Nanobody variants against a plasmid stabilization system protein

The surface this nanobody covers, on a plasmid stabilization system protein from Cyclobacteriaceae, spans a strand and helices where lysine and arginine mingle with hydrophobic and acidic side chains. Every structure and outcome here is computed, and nothing is measured.

Target sequence: MIFKVKFLPASKGDIDEIFSWYEKQNKIAAKKFLIGLRSKLKYIQKHPLHCQVVYKGIRSILIDKFPYQIHFLVEEDTSLIIVFSITHTSRDPEVWKKRLK

Starting nanobody: EVQLVESGGGLVKPGGSLRLSCAASGRPISPYDLAWFRQAPGKEREFVSAIDFGGSTQYADSVKGRFTISRDNAKNSLYLQMNSLRAEDTAVYYCAASFLGITPGGPPDTAYWGQGTLVTVSS

Co-folded model of the target and the binder:
Amino acid sequence: MIFKVKFLPASKGDIDEIFSWYEKQNKIAAKKFLIGLRSKLKYIQKHPLHCQVVYKGIRSILIDKFPYQIHFLVEEDTSLIIVFSITHTSRDPEVWKKRLK
Amino acid sequence: EVQLVESGGGLVKPGGSLRLSCAASGRPISPYDLAWFRQAPGKEREFVSAIDFGGSTQYADSVKGRFTISRDNAKNSLYLQMNSLRAEDTAVYYCAASFLGITPGGPPDTAYWGQGTLVTVSS
């Protein structure tokens, strides 16, 4: 079973910010980040419950070889994944926790 | 955020040619997969062609050999060259952009879309 992915508007902004930051410094790294992100999202779609719950049902997974993690919620009844953030592993967790209702 | 505006639609006779353009603003298109979709009256929106951020192309069977997709990252634009047009190609054509890929099965929920440009193929 493959879950659908939806992004909070802020999480789309996260992708834009991270990509822009890498692109200014190393265009190869920027492309690798995007490939890594796409790969990890495909993993989440196939195995949404394999990732550790870290806060109020929100799950986390690291993007391989980049210091960024994806925070998401799984809605099993509707087969839906909601991506809350893509943020640096050293970033204050309050940044993405505030995106919860 | 990316804003997309299509142009180049119009009335053309069967066998004719048109070139559609999609101008992007707000952000560079270089990291996005880009695509054309179309919607004929009374039909669901359908896939026409896609070009990924590495330049690989894909076409619906109904347009292979007649349509050519291209992108120009320096001009922040996507193009569709349409040759040997048929009445069945009549539709509103939409461009789409996504960080997360675009599949022939349908538009991704996260895609950015243009407002569309009308192509009419009629005698």

Numbering is sequential along each chain and follows no antibody scheme. Each candidate makes its swaps in the running best nanobody and is compared with it.

Problem: Binder F53, in CDR2, rests against target L34 and R38. Does F53I weaken or strengthen binding?

Solution: Neither; predicted binding is steady, and the running best stays. Isoleucine only grazes target K31 and R38, so the contacts do not explain this tolerance.

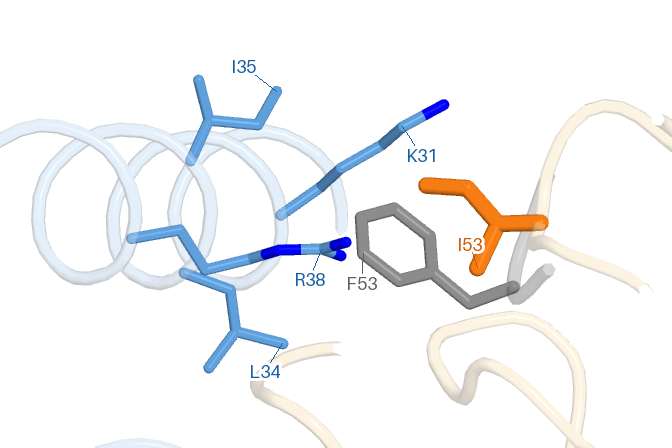
F53I beside target K31, L34, I35 and R38, with the old side chain gray, the new one orange and target residues blue. Throughout, dashed lines are the polar contacts of just the one model drawn; the description keeps to bonds found in a majority of the models.

Problem: Binder R27 (CDR1) forms a salt bridge with target D16. In CDR3, F99 contacts target I15, D16 and L34, with a backbone hydrogen bond to R38, while D109 skims target V5 and K6. Does the R27F, F99N, D109G candidate lose affinity?

Solution: Yes, predicted affinity drops, and the candidate is set aside. No reliable pose emerges. Removing a charge pair and a hydrophobic side chain could both contribute.

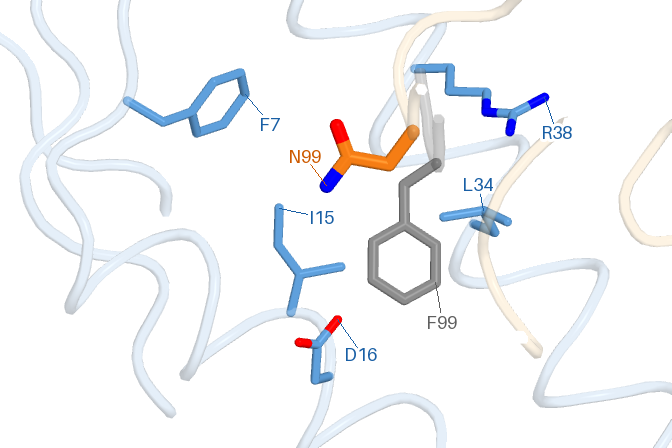
F99N with target F7, I15, D16, L34 and R38.

Problem: In CDR1, S30 hydrogen-bonds to target E23 and Y32 brushes target D16. Is binding diminished when S30D and Y32T accompany F99D, which replaces the ring against target I15 and L34?

Solution: Yes, modelled binding is diminished, and the start remains the running best. The binder cannot be placed with confidence. Carboxylates plausibly suit neither acidic E23 nor that hydrophobic patch.

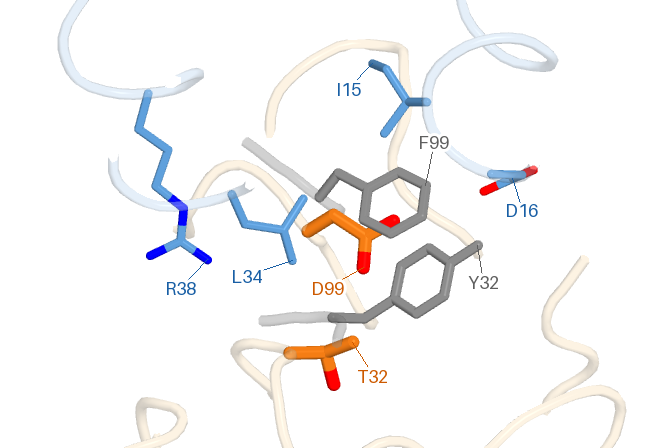
F99D and Y32T with target I15, D16, L34 and R38.

Problem: Binder G54 (CDR2) has no stable contact, and T110 (CDR3) lies against target F7 and K12. What is the effect of G54L with T110D?

Solution: Favourable: predicted binding improves, and both swaps carry forward. L54 meets target K31, while D110 keeps threonine's contacts and adds a backbone hydrogen bond to target K12. Binder S30 and L100 also gain packing against target F19 and V5, respectively. Added hydrophobic surface and an acid near lysine may each help.

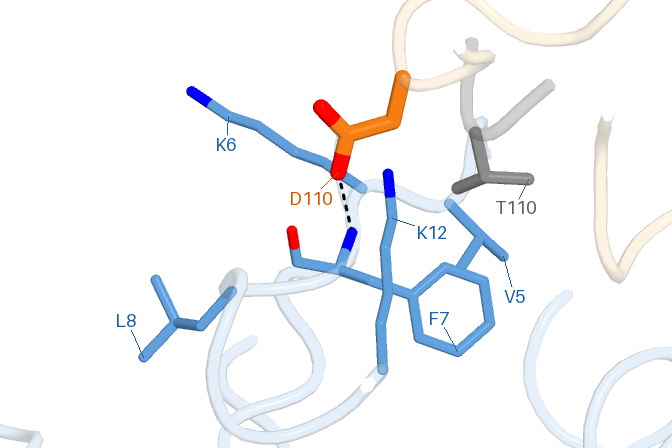
T110D with target V5, K6, F7, L8 and K12.

Problem: Binder L100, in CDR3, now sits on target V5 and F7. Which way does affinity move with L100F?

Solution: Nowhere much; computed affinity stays put, and leucine is kept. The ring lies against target L41, K42 and Q45, and binder L54 reaches target I35, apparently trading one set of contacts for another.

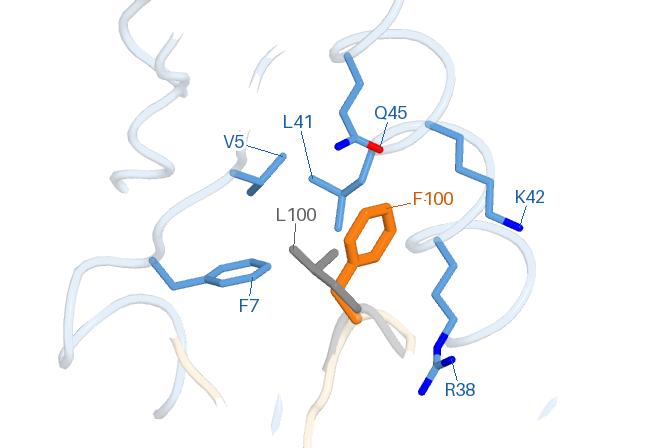
L100F with target V5, F7, L41, K42 and Q45.

Problem: Binder F99 presses on target F7 and I15, with its backbone bonded to R38. Is F99L harmful or helpful?

Solution: Helpful, by prediction, and it joins the running best. Leucine retains the I15 contact and the backbone hydrogen bond, while binder F53 gains target K31. A smaller side chain that stays hydrophobic may let the loops settle better.

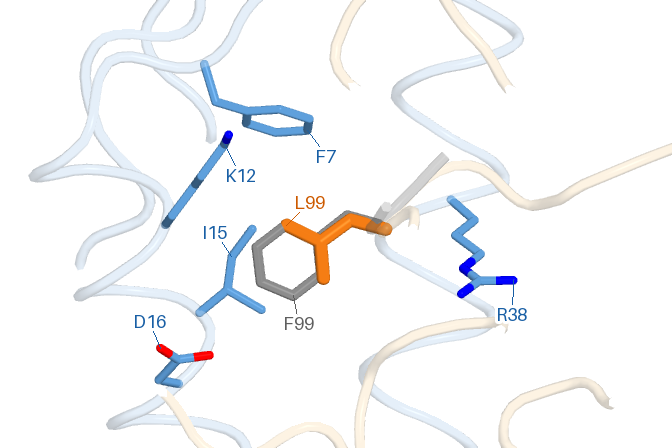
F99L with target F7, K12, I15, D16 and R38.

Problem: Binder D33 (CDR1) pairs with target R38, and D109 leans on target K4. Do D33E and D109Q weaken or strengthen binding?

Solution: They weaken predicted binding and are dropped. E33 keeps the salt bridge, and Q109 keeps K4 while hydrogen-bonding to the target's V5 backbone. However, binder P31 and L99 lose backbone hydrogen bonds to R38, perhaps because the longer acid repositions it.

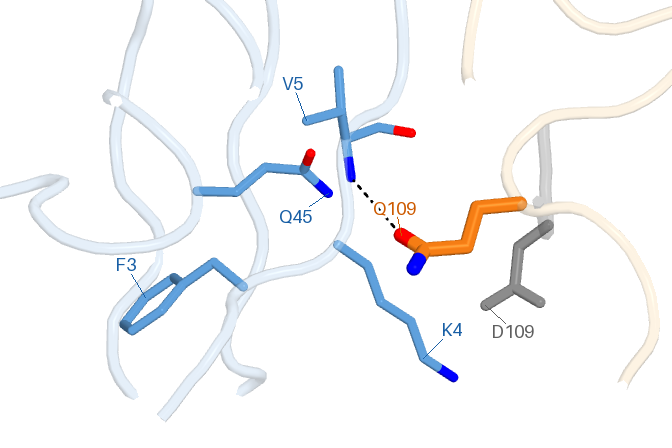
D109Q with target F3, K4, V5 and Q45.

Problem: Binder Y112, in CDR3, lies along target K12 and hydrogen-bonds to it. Does the Y112W candidate lose affinity?

Solution: Yes, expected affinity falls, so tyrosine stays. Tryptophan touches K12 without the hydrogen bond, and binder F53 loses target I35. The bulkier ring may disturb the wider fit.

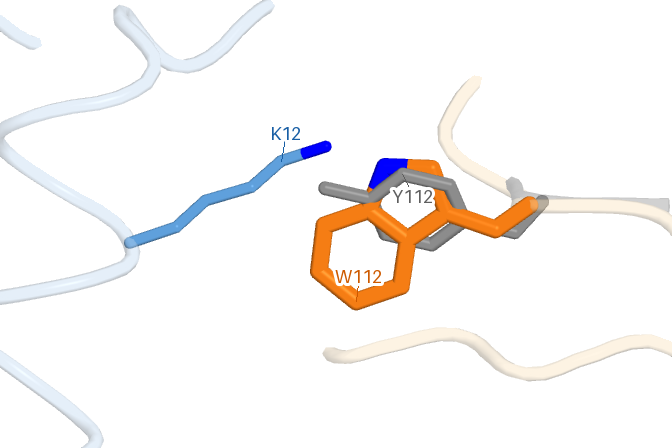
Y112W beside target K12.

Problem: In CDR3, G101 grazes target R38, D110 now forms a salt bridge with target K12, and Y112 bonds to that same lysine. Is binding diminished by G101D, D110Y and Y112R?

Solution: Yes, greatly diminished in the prediction, and none is kept. D101 still only grazes R38, while Y110 and R112 make no lasting contact. Binder L100 and I102 gain helix contacts, but the backbone bonds to target R38 disappear. Removing both partners of K12 while adding positive charge is a likely cost.

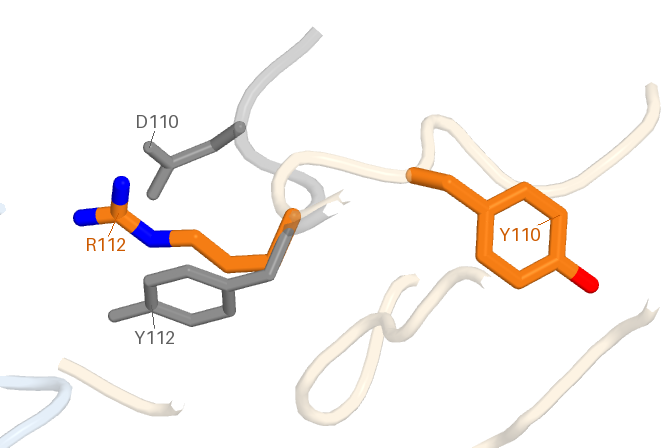
D110Y and Y112R, with the old binder laid onto the new pose.

Problem: Binder S30 lightly touches target F19 and E23, G101 skims target R38, and D110 pairs with target K12. What is the effect of S30R, G101E and D110V?

Solution: Unfavourable: modelled binding suffers, and the running best stands. The pose shifts, R30 finds no stable partner, and binder P31 loses its bond to R38. E101 gains a salt bridge with target K42, but V110 merely rests against target F7 and K12. Losing the aspartate may outweigh that gain.

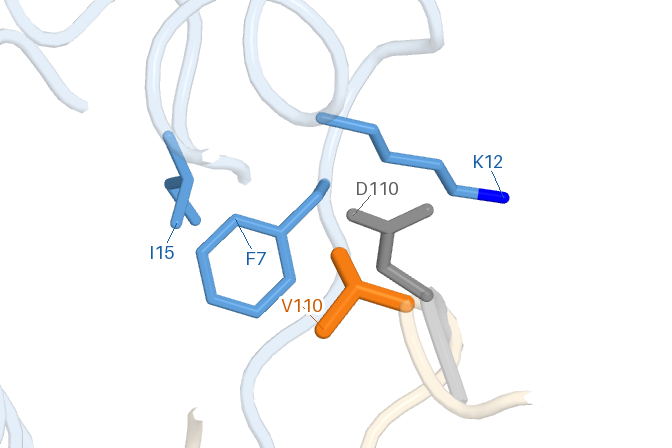
D110V with target F7, K12 and I15, the old binder laid onto the new pose.

Problem: Binder S98, in CDR3, hardly reaches target R38. Which way does affinity move with S98D?

Solution: Predicted affinity stays about level, and serine remains. Aspartate also scarcely reaches R38, suggesting that a nearby opposite charge needs suitable geometry to help.

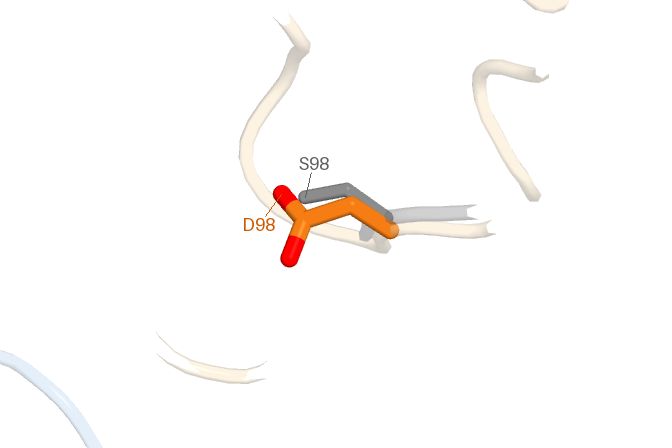
The binder's S98D swap in close-up.

Problem: Binder P31, in CDR1, sits against target F19 and makes a backbone hydrogen bond to R38. Is P31Y harmful or helpful?

Solution: Harmful, the prediction suggests, so proline stays. Tyrosine covers target F19, E23 and L34, but the R38 bond goes. Binder L54 also loses target K31, and Y112 its bond to target K12. Accommodating the ring may unsettle the other loops.

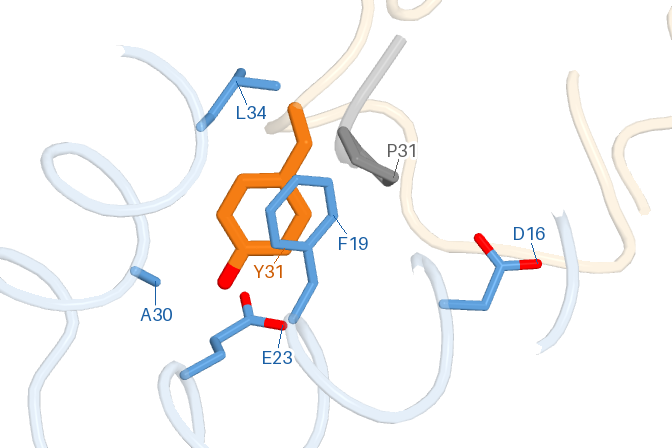
P31Y with target D16, F19, E23, A30 and L34.

Problem: Binder D110 pairs its charge with target K12. Does D110Q alone weaken or strengthen binding?

Solution: It weakens computed binding and is discarded. Glutamine only brushes target V5 and F7, which suggests that polarity cannot substitute for negative charge here.

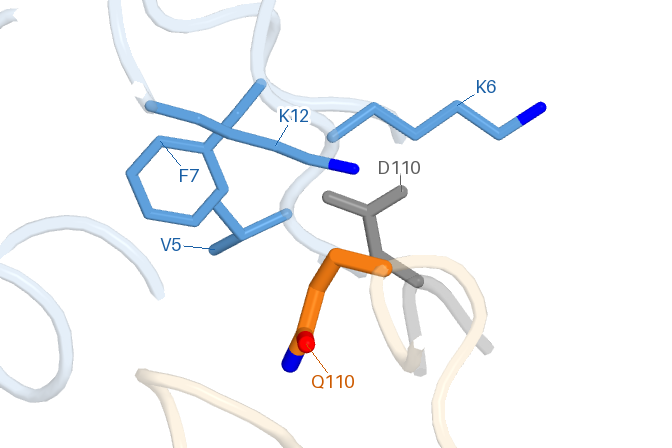
D110Q with target V5, K6, F7 and K12.

Problem: D110P replaces the same partner of target K12. Does this candidate lose affinity?

Solution: Yes, predicted affinity declines, and aspartate is retained. Proline contacts target F7, but that packing seems not to repay the missing salt bridge.

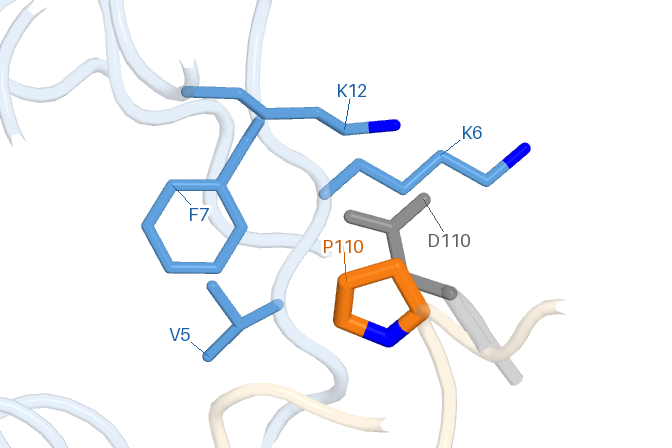
D110P with target V5, K6, F7 and K12.

Problem: Binder P28 (CDR1) skims target D16, G101 skims target R38, and Y112 hydrogen-bonds to target K12. Is binding diminished by P28S, G101E and Y112A?

Solution: No; predicted binding is enhanced, and this becomes the running best. S28 and A112 have no stable contacts, while E101 forms a salt bridge with target K42, this time with binder D110 intact. That bridge may help, though no swap is isolated. The tyrosine appears dispensable in this combination.

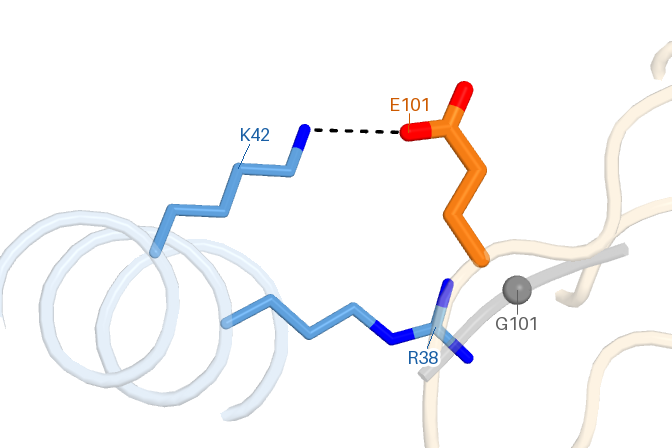
G101E with target R38 and K42.

Problem: Binder R27 pairs with target D16, F53 covers target K31, L34, I35 and R38, and L99 contacts target K12, I15 and R38. What is the effect of R27E, F53W and L99Q?

Solution: Strongly unfavourable: modelled binding suffers badly, and the swaps are dropped. No dependable pose is available to explain it. Repulsion from D16, crowding by tryptophan and a polar group against I15 are all possible.

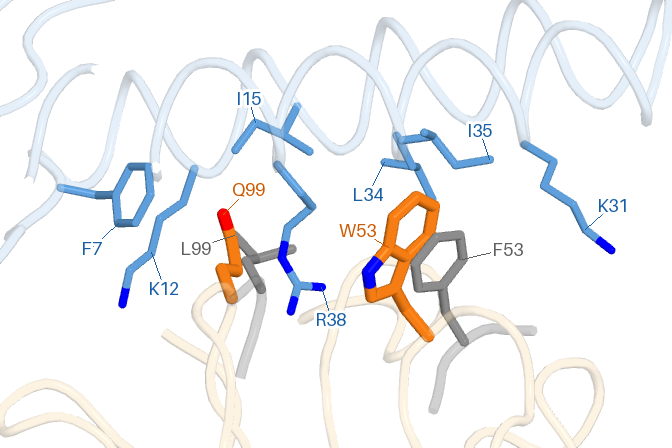
F53W and L99Q with target F7, K12, I15, K31, L34, I35 and R38.

The overall best carries P28S, G54L, F99L, G101E, T110D and Y112A. It ranks far above the start in the predictions, with a confidently modelled interface.

Final nanobody: EVQLVESGGGLVKPGGSLRLSCAASGRSISPYDLAWFRQAPGKEREFVSAIDFLGSTQYADSVKGRFTISRDNAKNSLYLQMNSLRAEDTAVYYCAASLLEITPGGPPDDAAWGQGTLVTVSS

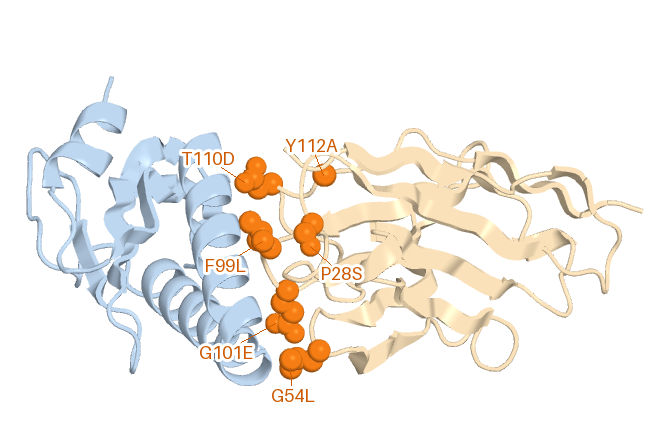
The final complex, with the target pale blue, the binder pale orange and side chains that differ from the start as orange spheres.

The predictions favour a hydrophobic centre ringed by matched charges. Binder L99 covers target I15, L100 meets target V5 and F7, and F53 and L54 lie on the helix around target K31. Leucine is preferred to phenylalanine at 99, while 53 tolerates isoleucine and 100 tolerates phenylalanine. Compact binder P31 sits on target F19.

Around this centre, binder acids D33, E101, D109 and D110 pair with target R38, K42, K4 and K12, respectively, and binder R27 pairs with target D16. Of these charges, aspartate at 110 has the clearest support from single swaps. The predictions argue against removing it, adding bulk at 31 or 112, or disturbing the backbone bonds to target R38. They also disfavour polar side chains at 99, although that evidence comes only from combined swaps.